# A minibinder interface with a flavodoxin-like domain

The starting design was a helical minibinder of 76 residues that laid its third and fourth helices, and the loop between them, against a flavodoxin-like domain-containing protein.

Target sequence: MKILIVYGTKYGSTKVIAEWIAERLGYDSVIAEAKEAPSPEKFDLVIIGSGIYNDTFLSEVINYIDKYIEILENRKKVIFGVCLDTTGVYFKGRVYGGWEYIMPIIRKFKNPPIHAGLLHGEINPRKLTPEDYEKLMYFYNKVLKRNYSEVPYKTKMNKEEVWAFAEKILSKLQS

Starting binder sequence: SYLEKAKAIVEEYKSDPNPDLKEKASRLAKLLKKEALSEEDKQFALAALQKLLAASGEDDAFPYYYSFDKLVRRGQ

Helix 3 lay against target Y90, R94 and V95, while the loop faced target K168 and K172. Helix 4 covered a hydrophobic patch around target W99, M103 and I106, bordered by target E100 and R107. Nothing was measured in the laboratory: every structure and outcome was a computational prediction. Each step applied substitutions to the best binder so far, termed the reference.

## The acidic loop and helix 4

The first step combined E40->N, D60->E and R73->D. Binder E40 had grazed target Y90, while D60 and R73 had formed salt bridges with target K172 and E100, respectively. The variant was predicted to engage the target less strongly than the reference. Binder N40 met target G93 and the new glutamate bridged both target lysines, but binder D73 lost contact. An acid near target E100 may have outweighed those gains.

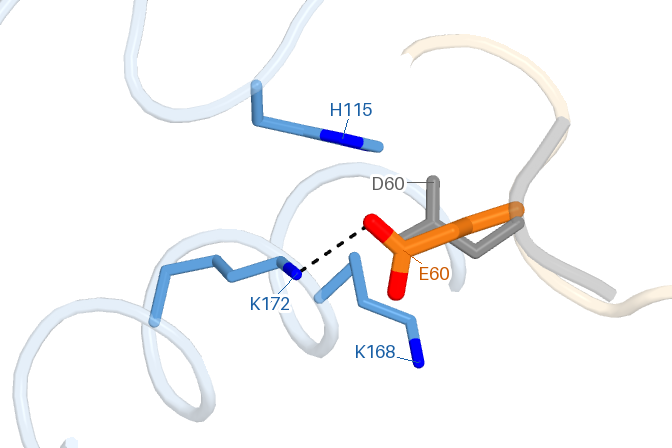
D60->E beside target K168 and K172, with the old side chain gray, the new one orange and target residues blue. Only one of the repeated predictions is pictured each time, with dashes for its possible hydrogen bonds; the text counts only contacts that most of the models share.

The second step made D60->Q, F62->I and R73->Q, altering the same two salt bridges and a ring that had nestled among target W99, I106, P113, H115 and A116. The substitutions seemed to hurt predicted binding severely. The binder could not be placed reliably, so blaming the lost ring or charges remained an inference.

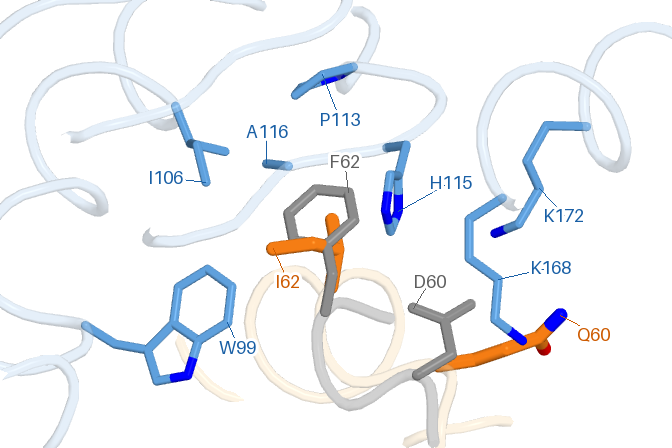
F62->I and D60->Q with target W99, I106, H115, K168 and K172.

Next came F62->L, Y66->H and D69->N. Beyond the F62 site, binder Y66 had rested on target I106 and P112, and binder D69 had touched target M103 and paired with target R107. Predicted engagement faded sharply, and no dependable arrangement emerged. Smaller or more polar side chains may have covered the hydrophobic patch poorly.

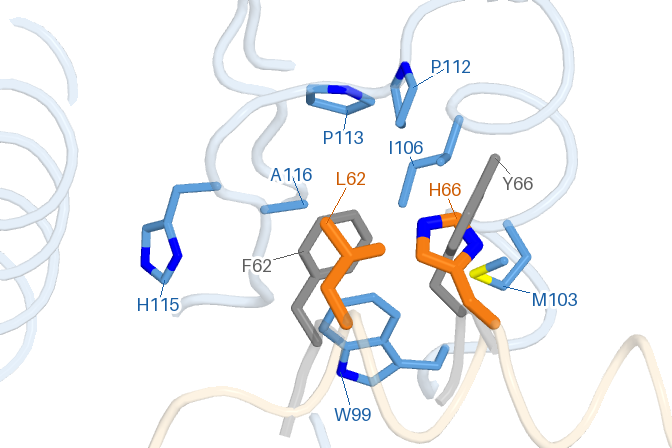
F62->L and Y66->H with target W99, I106, P112 and P113.

The fourth step introduced L49->M, A61->P and F62->Y. Binder L49 had made no lasting contact, whereas A61 and F62 had shared target W99. Predicted recognition improved, and this variant became the reference. Binder M49 stayed out of contact, P61 kept its packing, and Y62 added a hydrogen bond to the backbone of target P113. Binder K51 also gained one to the backbone of target G88. These bonds may have helped, as may proline stiffening the start of helix 4, but no substitution was isolated.

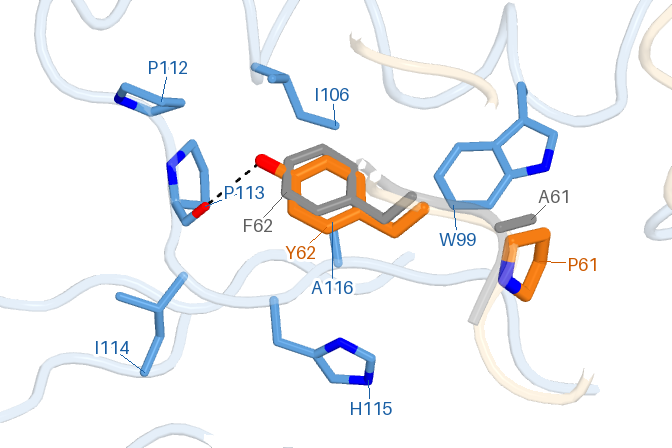
F62->Y and A61->P with target W99, P113 and H115.

## The two helices around target W99

The fifth step made K51->L, Y65->K and Y66->M. Binder K51 had contacted target T87 and G88. Binder Y65 had covered target W99 and M103 and hydrogen-bonded to target E100, while binder Y66 had lain on target I106 and P112. One would expect this variant to bind more weakly than the reference. Binder M66 kept its partners, but L51 disengaged and K65 retained only target W99, suggesting that lysine could not replace tyrosine's broad face.

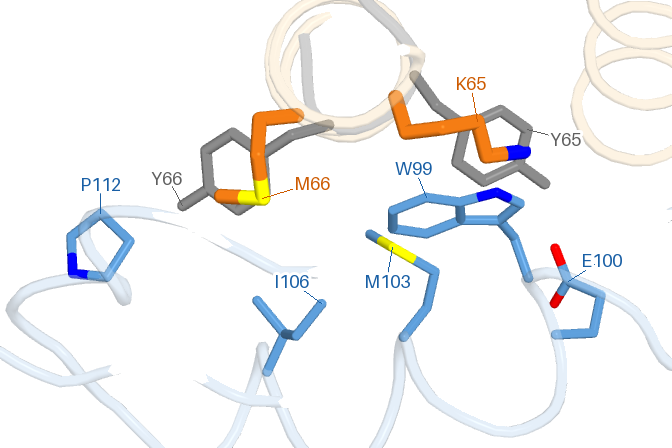
Y66->M and Y65->K with target W99, E100, M103 and I106.

Q50->Y, Y66->I and D69->E followed. Binder Q50 had hydrogen-bonded to the backbones of target G88 and W99, while the other two positions had met target I106 and R107, respectively. Computed binding worsened greatly. Binder E69 kept the salt bridge, but Y50 lay on target W99 without the backbone bonds, and binder I66 only brushed the surface. Binder Q43 also lost its contacts, so both helices had probably loosened.

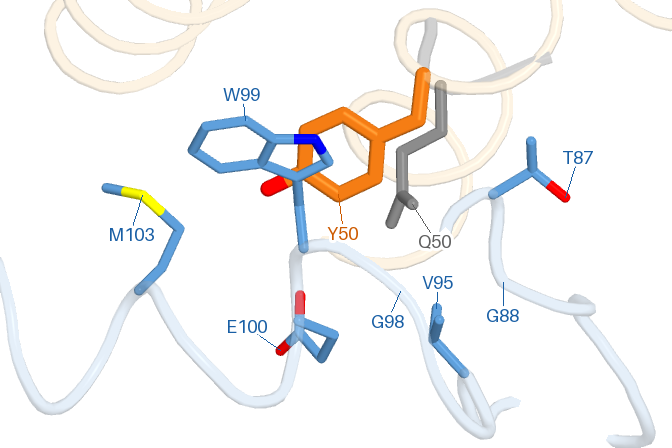
Q50->Y with target G88, G98 and W99.

The seventh step combined A47->M, K51->F and D69->K. Binder A47 had fitted against target Y90 and V95, the lysine had reached target T87 and G88, and the aspartate had paired with target R107. The variant was predicted to engage far less strongly than the reference, and its placement was uncertain. Crowding at position 47 and repulsion between the new lysine and target R107 were both plausible causes.

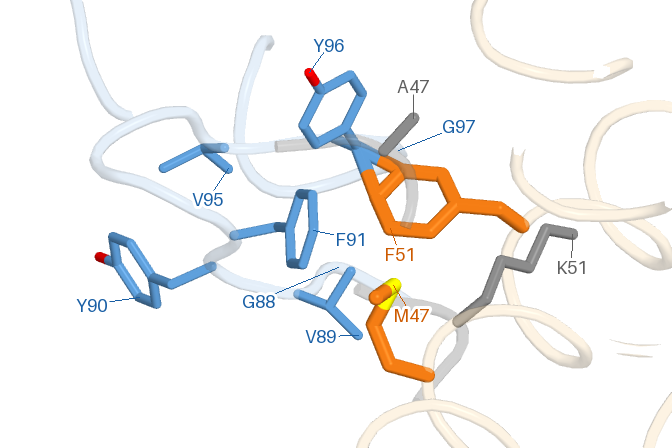
K51->F and A47->M with target G88, Y90 and V95.

## The charged margins and neighbouring rings

The eighth step made E40->Q, D60->E and D69->Q. Binder E40 had skimmed target Y90 and G93, and the two aspartates had paired with target K172 and R107. The set appeared to damage predicted binding badly. Yet binder Q40 sat much as before, E60 kept its bridge and reached target H115, and binder Q69 traded its bridge for hydrogen bonds to target E100 and R107. Binder K51 left target T87, but these modest shifts did not explain so large a loss.

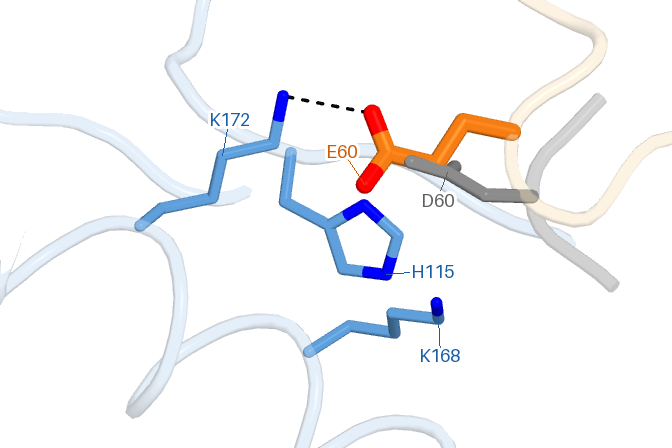
D60->E with target H115, K168 and K172.

Y2->F, Y62->F and R73->K came next. Binder Y2 had lacked a stable partner, Y62 had bonded to target P113, and binder R73 had bridged to target E100 while leaning on target R107. Predicted engagement remained about steady, and the reference was retained. Binder F2 stayed out of contact, F62 kept the ring packing, and K73 still touched target R107. Both the hydrogen bond and the bridge disappeared, suggesting that neither was essential.

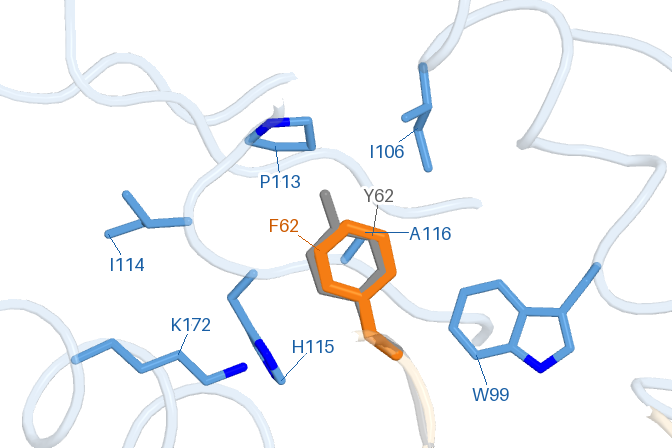
Y62->F with target W99, P113 and H115.

The tenth step made F44->V, K51->F and A54->V. Binder F44 had rested on target Y90, the lysine on target T87 and G88, and the alanine lightly on target T87. Predicted recognition roughly equalled that of the reference, which stayed in place. The valines kept the earlier contacts, while binder F51 made no lasting one and Q43 lost its backbone bond. This tolerance suggested that K51->F alone had not caused the seventh step's loss.

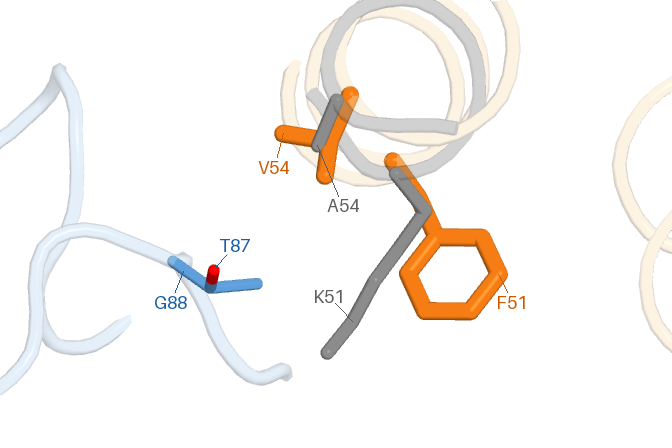
K51->F and A54->V with target T87 and G88.

The eleventh step introduced E35->P, D59->T and D69->S. Binder E35 had no regular partner, and D59 had paired with target K168. Binder D69 had bridged to target R107 while lying near the like-charged target E100. The variant would be expected to bind more tightly, and it became the reference. Binder P35 stayed out of contact, T59 and S69 only grazed the target, and Y65 gained packing against target E100. Relief of repulsion was at most a partial explanation, since the neutral N69 and Q69 had appeared in much poorer variants. Serine's small size or the loop substitutions may have mattered.

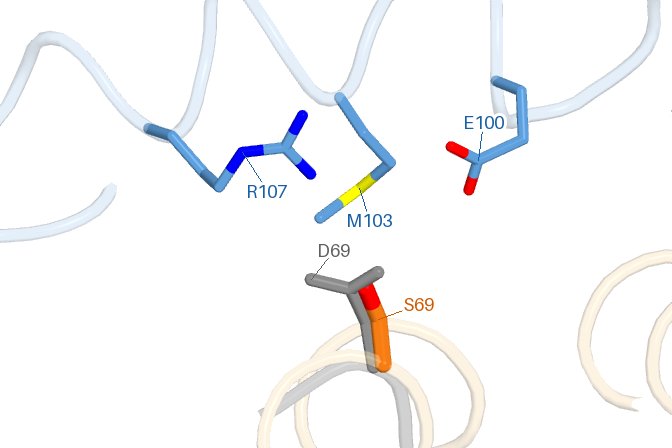
D69->S with target E100, M103 and R107.

## Target W99 and its flanks

The twelfth step combined F44->L, Q50->W and P61->Y. Binder F44 had touched target Y90, and the other two had met target W99, the glutamine bonding to its backbone. Modelled binding worsened markedly. All three replacements kept their packing partners, and binder W50 also reached target T86 and T87, but the backbone bonds from binder positions 50 and 43 vanished. As with Q50->Y, a bulky ring may have displaced helix 3.

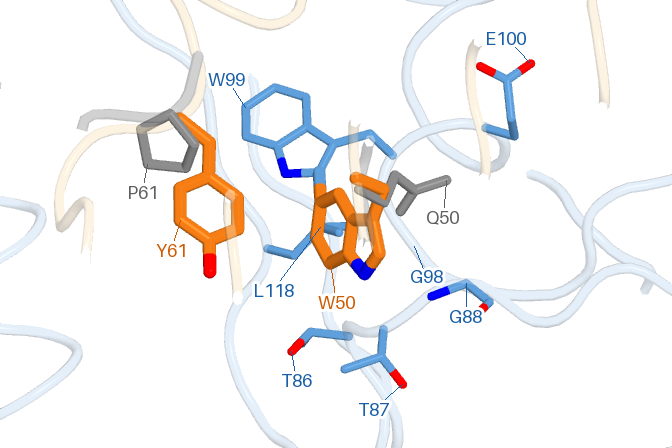
Q50->W and P61->Y with target T86, T87, G98 and W99.

K51->E, A54->Y and Y65->H followed. The lysine had bonded to target G88, the alanine had brushed target T87, and the tyrosine had spanned target W99, E100 and M103. The variant engaged the target less strongly than the reference in the prediction. Binder E51 lost contact, Y54 remained marginal, and H65 kept only target W99. Since losing the lysine had been tolerated earlier, position 65 was the likelier cause.

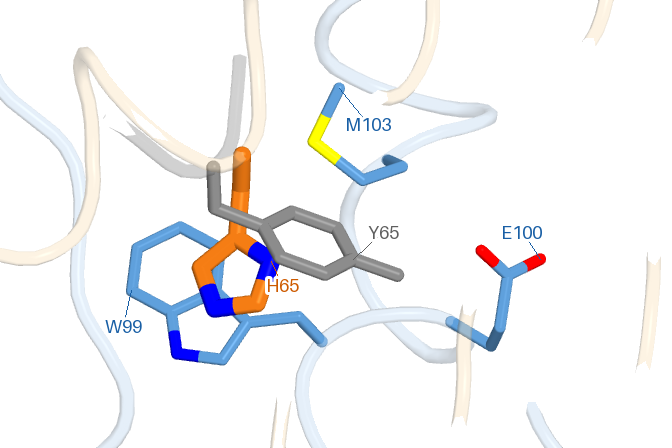
Y65->H with target W99, E100 and M103.

The fourteenth step made E40->S, Y62->F and R73->Y, at residues that had formed polar contacts with target Y90, P113 and E100, respectively. The combination seemed to hurt predicted binding. Binder S40 kept its hydrogen bond but left target G93. Binder F62 packed without the backbone bond, and Y73 merely skimmed target R107. Losing the positive charge near target E100 may have contributed.

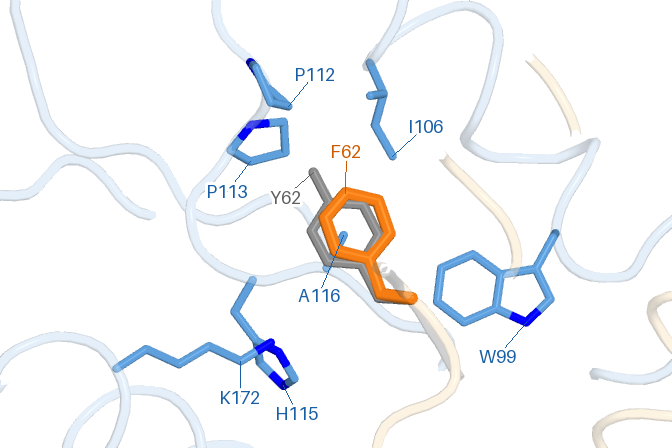
Y62->F with target W99, I106, P112 and P113.

The fifteenth step paired Y62->F and R73->Y with A47->S, whose alanine had touched target Y90 and V95. Predicted engagement faded relative to the reference. Binder S47 lost target V95, binder F62 again lacked the backbone bond, and Y73 lay on target R107 without a salt bridge. The shared loss of charge was again suspect, though never tested alone.

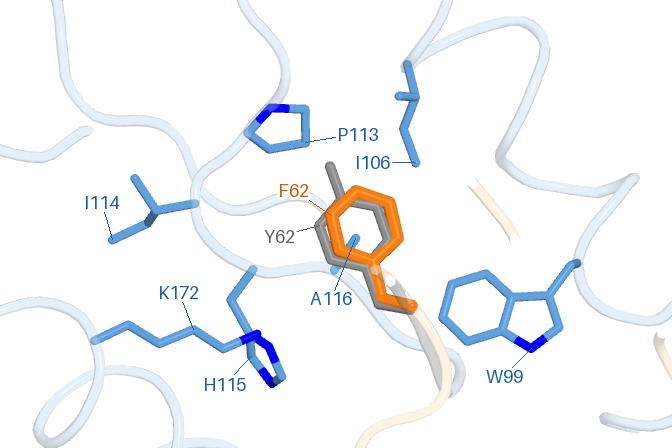
Y62->F with target W99, P113, H115 and A116.

## The interface as a whole

The best design came from the eleventh step. It carried E35->P, L49->M, D59->T, A61->P, F62->Y and D69->S, and its confidently modelled interface was predicted to be far better than the starting one.

Final binder sequence: SYLEKAKAIVEEYKSDPNPDLKEKASRLAKLLKKPALSEEDKQFALAAMQKLLAASGETDPYPYYYSFSKLVRRGQ

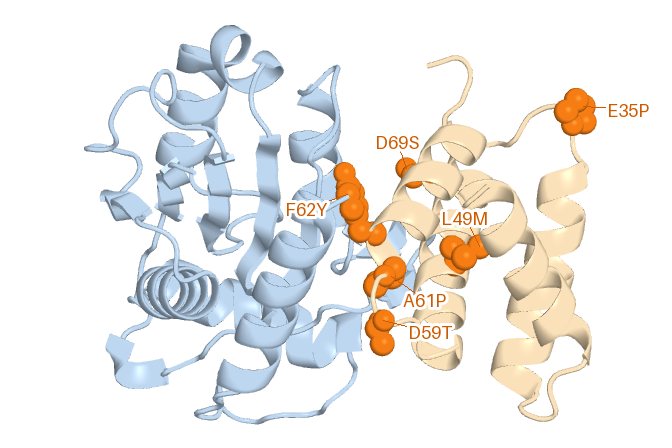
The final complex, with the target pale blue, the binder pale orange and side chains that differ from the start as orange spheres.

Although substitutions always came in groups, the predictions consistently favored aromatic cover of the target's hydrophobic patch: tyrosine or phenylalanine at binder position 62, and tyrosines at 65 and 66. On helix 3 they favored a small alanine at 47 and glutamine at 50, which bonded to the target backbone, as did the unvaried Q43. At the margins they favored aspartate at 60, facing target K172, and a positive residue at 73, near target E100 and R107. Proline at 61 and serine at 69 accompanied gains, while positions 44, 51 and 54 tolerated some change. The predictions disfavored bulky rings at 50, aliphatic residues at 62, lysine or histidine at 65, long side chains at 69, and loss of the positive charge at 73.